Refining a nanobody against a bacterial plasmid stabilization protein

The nanobody covers a surface of this plasmid stabilization protein where a β-sheet with exposed aromatic side chains meets a helix bearing a leucine and an acidic patch. All structures here are predictions, and each mutation's effect on binding is judged from computed interface scores, with nothing measured.

Target: MSKYKIFETNRFLDDLEDVGSNLRKKIYNKIQNYAYPQLKINPYYGQNIKKLINYDPPTWRYRIGDYRLFYEIEQKENIIYIIAIEIRHKAY

Starting nanobody: EVQLVESGGGLVQAGGSLRLFCAASGFTFSKATMAWLRQAPGKRREWVAYIQQLEGTAYADSVRDRFTISRDNAKNTVSLQMNSLKPEDTAIYFCAANTTRRFPPRSLVDVFDHWGQGTQVTVSS

A model of the two together, with the target as the first chain:
Amino acid sequence: MSKYKIFETNRFLDDLEDVGSNLRKKIYNKIQNYAYPQLKINPYYGQNIKKLINYDPPTWRYRIGDYRLFYEIEQKENIIYIIAIEIRHKAY
Amino acid sequence: EVQLVESGGGLVQAGGSLRLFCAASGFTFSKATMAWLRQAPGKRREWVAYIQQLEGTAYADSVRDRFTISRDNAKNTVSLQMNSLKPEDTAIYFCAANTTRRFPPRSLVDVFDHWGQGTQVTVSS
């Protein structure tokens, strides 16, 4: 049973838009099918999850293939703010 | 000028249904996250539901499975179907939009940079 809700910030949506329409669809499908279901259950711990050092507010990273999804957790309402996505490789 | 105009509020018996509508103008509607929030007498404003640019939805636990948010990008409208209404749902309901904010706020209520004037929903026993 999922405890958390996803809120996609405009920064994340802008990052997605920058990667081009075909790649964007593939990335987002992976996020929806793999990352979000896991994060909705436990965004603090699990495979592909790391808490980043020296971030204020505290920030986590979810690794999915060549991409890194960054998020913050709002504990009062159990909201996961998806704040950015980065591509680690030089492919477009 | 950004405008959000709510309609569809009113008085309804417990167990009944209402559908709220919000007409939006003055911004690129299809790129905004749209939401319904509510404020009951003597309480803080709380989020009810939101629908994102890519059409993902979320609901507050108190309304899950009873309320449905939807958007129509062709008409620039967002709506809230409210079923199985309870007296605790009595509140002013606000349409809200996140059009420009890029960083997460300290609370979800603060994410939204534009608000309507609200529509009263009253659920009697």
């Amino acid at each position: 049973m999922s405890k958390y809700k996803i809120f996609e910030t405009n920064r994340f949506l802008d990052d997605l838009e920058d990667v081009g329409s075909n790649l964007r669809k593939k990335i987002y499908n992976k996020i929806q099918n793999y990352a979000y279901p896991q994060l909705k259950i436990n965004p603090y711990y699990g495979q592909n999850i790391k808490k980043l050092i020296n971030y204020d507010p505290p920030t986590w990273r979810y690794r999915i293939g060549d991409y890194r999804l960054f998020y913050e957790i709002e504990q009062k309402e159990n909201i996961i703010y998806i704040i950015a996505i980065e591509i680690r490789h030089k492919a477009y | 000028e950004v405008q959000l105009v709510e309609s569809g509020g009113g008085l309804v018996q417990a167990g009944g249904s209402l559908r709220l509508f919000c007409a939006a103008s003055g911004f690129t509607f299809s790129k905004a996250t749209m939401a319904w929030l509510r404020q009951a007498p003597g309480k803080r404003r709380e989020w009810v539901a939101y629908i994102q640019q890519l059409e993902g939805t979320a609901y507050a636990d108190s309304v899950r499975d009873r309320f449905t948010i939807s958007r129509d990008n062709a008409k620039n409208t967002v709506s809230l179907q409210m079923n199985s209404l309870k007296p605790e749902d009595t509140a002013i309901y606000f349409c809200a939009a996140n059009t420009t904010r890029r960083f997460p706020p300290r609370s979800l209520v603060d994410v939204f940079d534009h608000w309507g004037q609200g529509t009263q929903v009253t659920v009697s026993s």

At the outset, binder T33, Y50, Q52, L108 and V111 surround target F7 on the sheet, with Y50 and Q52 also hydrogen bonding to the backbone of target I6 and E8. Binder Q53 and L54 rest against target L13 on the helix, while CDR3 stretches from target N10 to Y81. Mutated positions always belong to the binder, and the starting design is the first lead.

The mutant Y50→D, L54→W, N98→D, R102→G is far inferior by the score. It has no reliable predicted placement, so only the old contacts can guide us. Y50 lay against target F7, and R102 formed a salt bridge with target D14. Removing both side chains while adding carboxylates probably suits this partly greasy, partly acidic surface poorly.

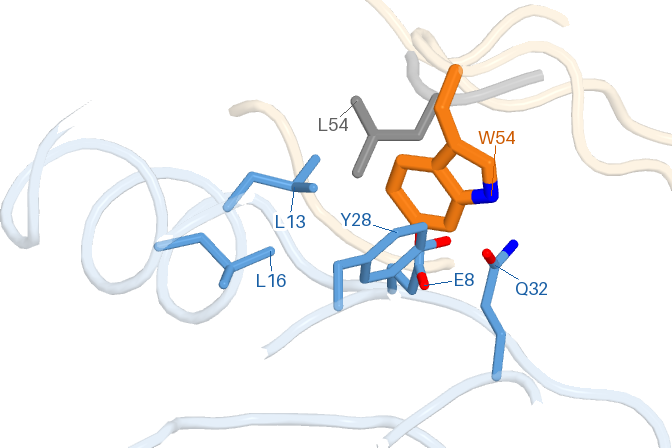
L54→W, laid onto the earlier design's pose near target L13, L16 and Y28, with the old side chain gray, the new one orange and target residues blue. These views use one predicted model apiece and draw its polar contacts as dashes; the text counts only contacts that most of the models share.

A58→W with F112→V also scores as far inferior. A58 sat against target K5, and F112 only grazed target F7. Tryptophan may not fit where alanine did, but the modelled complex is too uncertain to tell.

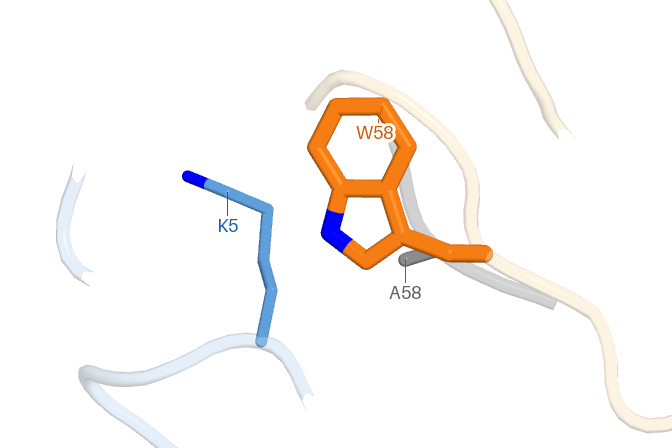
A58→W beside target K5.

Combining T33→F, A58→E, Y59→E and R106→N gives a far inferior score. Glutamates near target K5 might look attractive, yet no convincing complex emerges. Crowding is one possibility, since a large ring replaces a threonine already touching target F7.

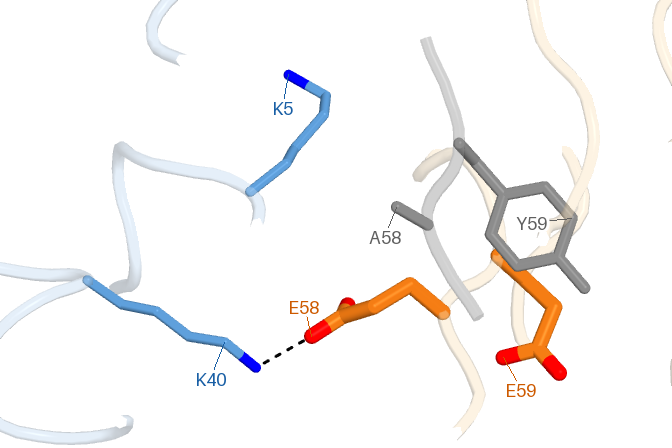
A58→E and Y59→E with target K5 and K40.

T99→N with V111→L is inferior to the current lead. Leucine keeps valine's contact with target F7, but position 99 loses its backbone hydrogen bond to target N10. Farther away, binder S107 replaces W47 as hydrogen-bond partner to target E77, and the salt bridge from binder D61 to target K5 disappears, so the cost may be spread across the interface.

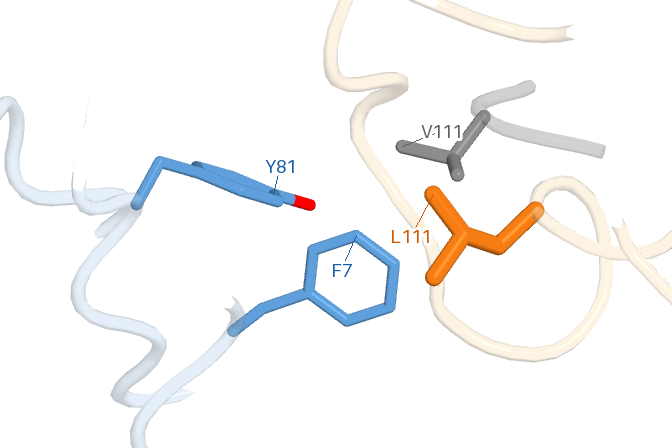
V111→L with target F7 and Y81.

By the score, Q52→T with T100→N is inferior too. The shorter threonine touches target L13, giving up glutamine's packing against target F7 and E8 and its hydrogen bond to the E8 backbone. The nanobody shifts, and new polar contacts to the helix, including one from the N100 backbone to target N10, apparently fail to compensate.

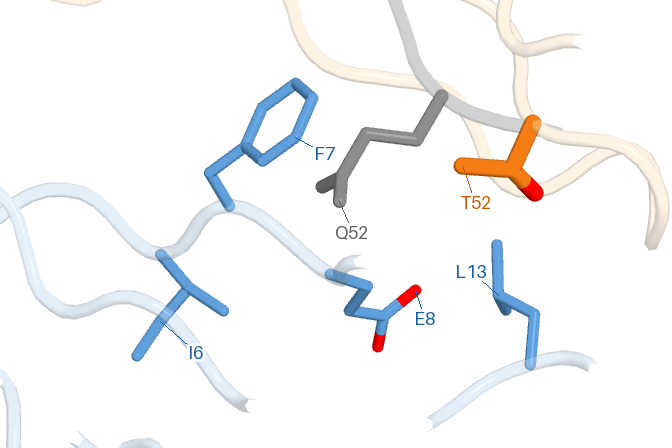
Q52→T among target I6, F7, E8 and L13.

T33→Y alone is far inferior. Threonine fitted against target F7, whereas the tyrosine mutant cannot be placed with confidence. This suggests that position 33 has little room for a ring.

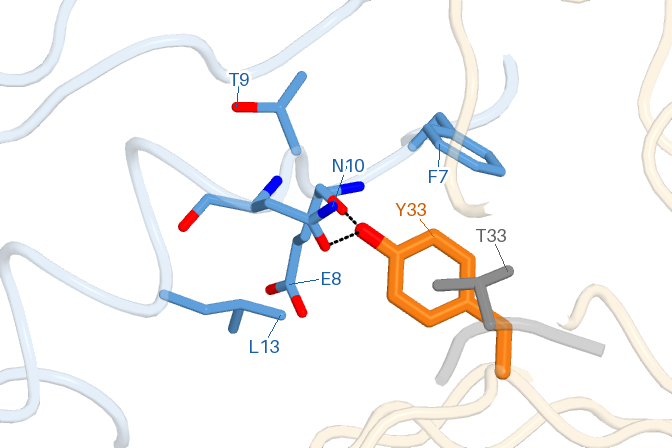
T33→Y near target F7, T9 and N10.

Q53→R is far superior by the score and becomes the current lead. Glutamine simply leaned on target L13. Arginine keeps that contact and adds a hydrogen bond to target N10 and salt bridges to target D14 and E17. Its chemistry seems well matched to this helix: the aliphatic stem can cover the leucine while the positive tip reaches two carboxylates a turn apart.

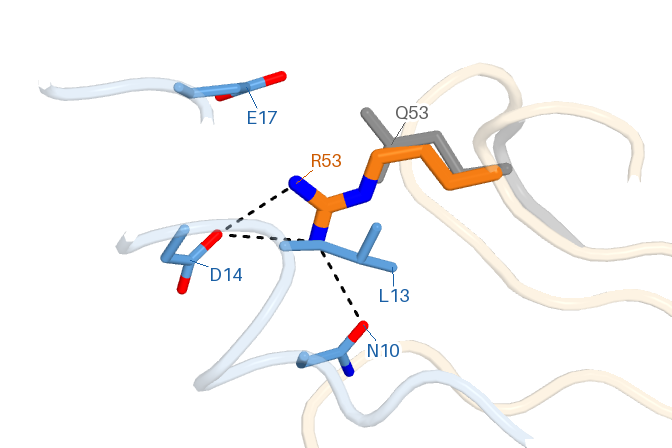
Q53→R with target N10, L13, D14 and E17.

L54→I proves far inferior to the new lead. Both isomers touch target L13 and Y28, so the contacts do not explain the drop. Isoleucine's branch next to the backbone may be awkward in this loop.

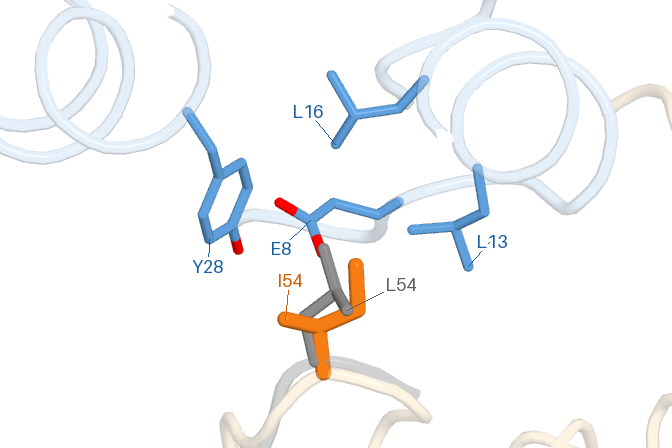
L54→I near target L13, L16 and Y28.

Together, L54→K, Y59→M, R102→D and V111→W are far inferior by the score. K54 retains target Y28 but loses L13, and D102 forfeits the salt bridge to target D14. Although W111 adds contact with target T9, binder K31 and R53 lose their links to target E17 and N10, respectively. A looser predicted hold on the helix is a plausible cause.

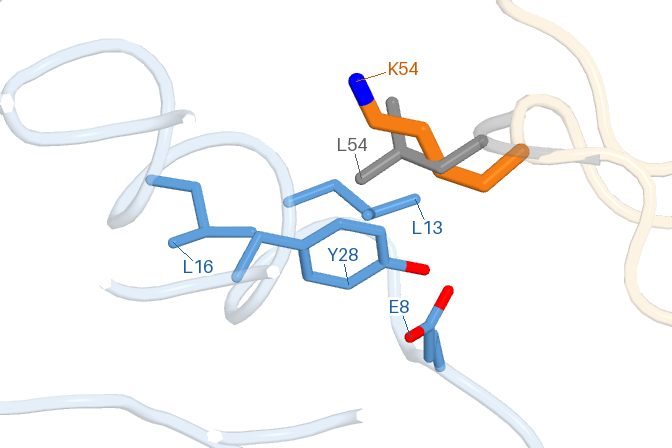
L54→K near target E8, L13 and Y28.

The score for T33→L, Y59→K, R106→Y and L108→F is far inferior as well. Two residues that touched target F7, T33 and L108, grow at once and may overfill the space around it, though there is no dependable model to confirm this.

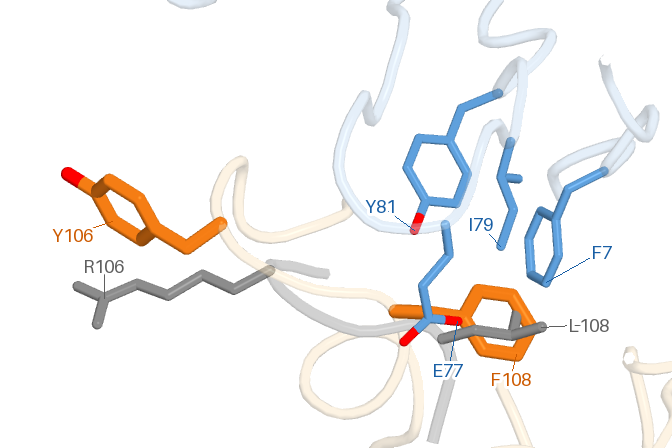
L108→F and R106→Y with target F7, E77, I79 and Y81.

Q52→F, R102→K, S107→P and L108→G yield a far inferior mutant, whose position on the target is unresolved. Phenylalanine cannot supply glutamine's hydrogen bond to the target E8 backbone, and glycine removes the side chain that covered target F7 and Y81. Either loss could matter.

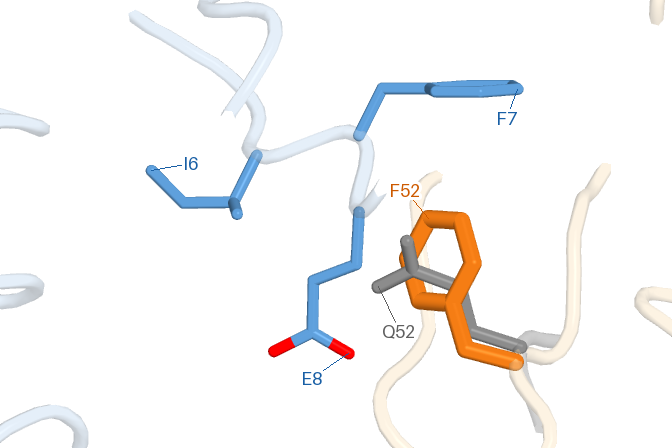
Q52→F beside target I6, F7 and E8.

R53→E with L108→N is far inferior to the current lead. No trustworthy complex is predicted, but a negative charge where arginine paired with target D14 and E17 should be repelled. Asparagine also puts a polar group where leucine met target F7 and Y81, so the charge reversal may not be solely responsible.

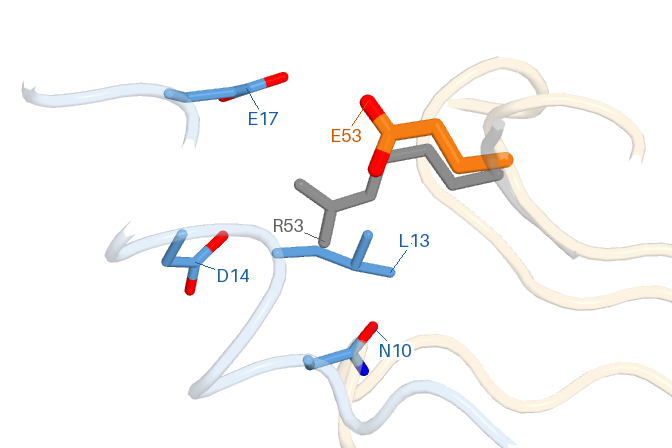
R53→E, laid onto the earlier design's pose, with target N10, L13, D14 and E17.

R102→Y with R106→N is superior by the score and takes over as the current lead. R102 paired with target D14 but also sat near the positive charge of target R11. Tyrosine instead lies against target T9, E72, Y81 and I83 and hydrogen bonds to E72. Position 106 only brushes target E74 before and after. Trading repulsion for packing could explain the gain, although neither mutation is tested alone.

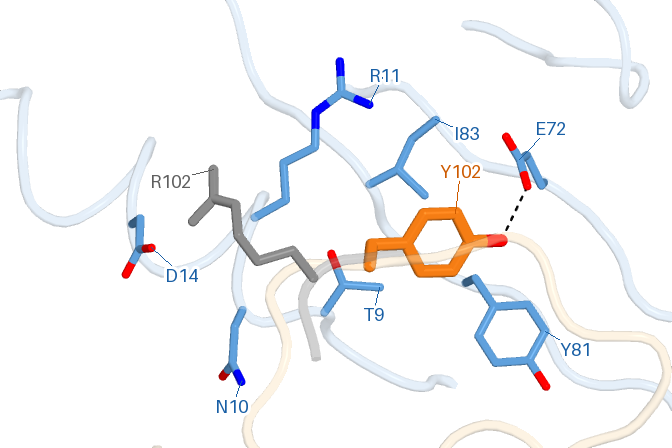
R102→Y among target T9, R11, D14, E72, Y81 and I83.

P105→W leaves the score essentially unchanged and is not kept. Tryptophan retains proline's contact with target Y81 and adds T9, but binder Y102 loses both, and binder L108 loses Y81. The larger ring seems mostly to take over surface that its neighbors already covered.

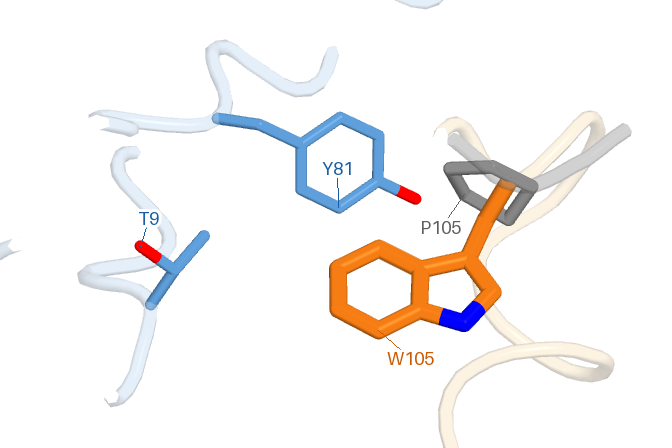
P105→W with target T9 and Y81.

With E55→G, G56→L, A58→G and N106→R, the score is superior, making this the current lead and restoring the original R106. Where glycine made no lasting contact, L56 reaches target I6, E8 and Y36. Neither new glycine holds a contact, so position 58 gives up target K5. Meanwhile binder F103 gains target T9, and binder N98 hydrogen bonds to target N10. Leucine may cover unused surface while the glycines let the loop adjust, but their contributions cannot be separated.

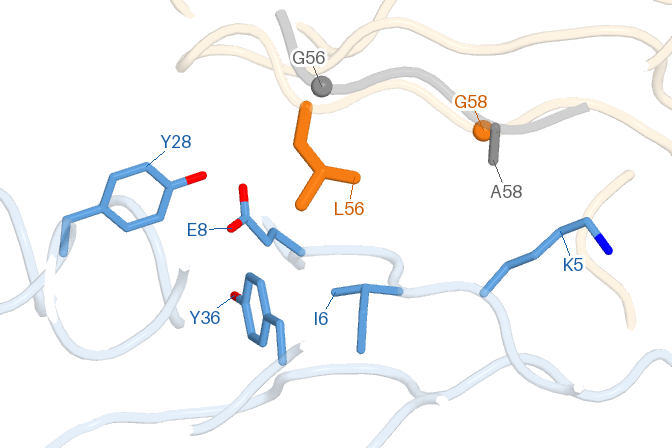
G56→L and A58→G with target K5, I6, E8 and Y36.

F103→Y scores about level with the current lead, which stays. Phenylalanine touched target F7, T9 and Y81, whereas tyrosine has no persistent partner. New contacts from binder R101 and Y102 around target N10 and R11 may offset that loss.

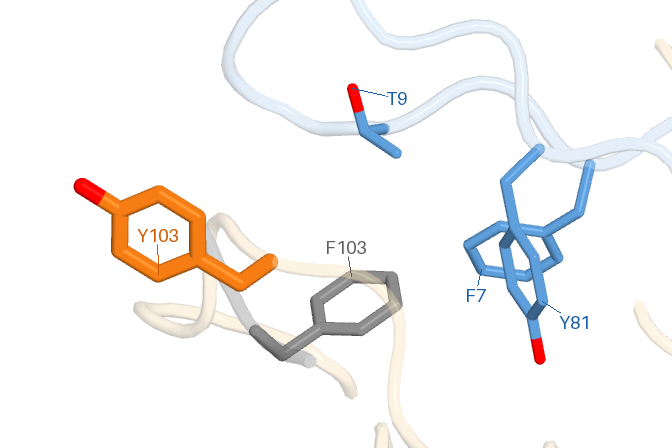
F103→Y with target F7, T9 and Y81.

R53→W is far inferior by the score. Tryptophan still covers target L13, but the hydrogen bond to target N10 and the salt bridges to D14 and E17 vanish. Taken with the glutamine and glutamate variants, this suggests that the site rewards positive charge and reach more than bulk.

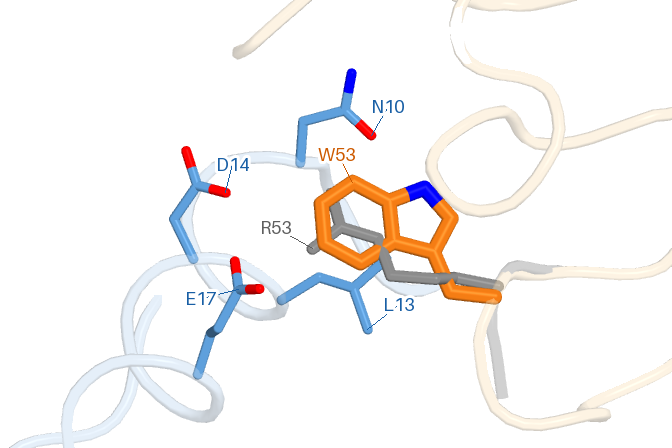
R53→W with target N10, L13, D14 and E17.

The best design overall carries Q53→R, E55→G, G56→L, A58→G and R102→Y. It is far superior to the start by the score, and its interface is predicted with confidence.

Its sequence: EVQLVESGGGLVQAGGSLRLFCAASGFTFSKATMAWLRQAPGKRREWVAYIQRLGLTGYADSVRDRFTISRDNAKNTVSLQMNSLKPEDTAIYFCAANTTRYFPPRSLVDVFDHWGQGTQVTVSS

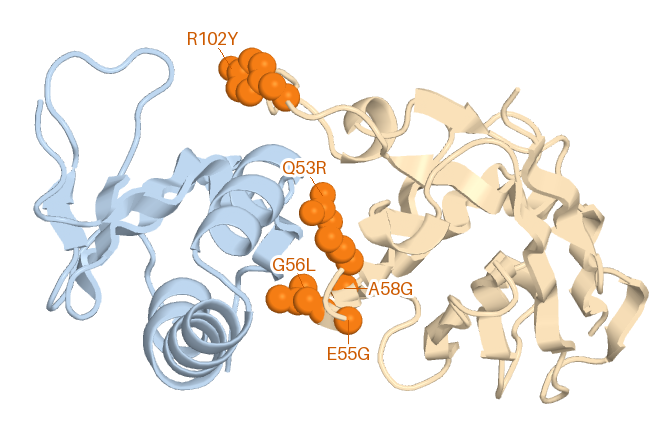
The whole final complex, with the target pale blue, the binder pale orange and side chains that differ from the start as orange spheres.

Against this target, the predictions most clearly favor arginine at binder position 53, spanning target L13 to reach N10, D14 and E17, with leucine at 54 against target L13 and Y28. On the sheet, they favor a compact T33 and hydrophobic L108 and V111 around target F7, with Y50 and Q52 hydrogen bonding to the target backbone and CDR3 to target N10. Leucine at 56 and tyrosine at 102 are supported only in combination with other mutations, and Y102 is not among the final model's main contacts. Positions 103 and 105 appear to tolerate some change. The predictions argue against a ring at 33, tryptophan at 53 and isoleucine at 54 and, less directly, against negative charge at 53 or stripping the hydrophobic side chain from 108.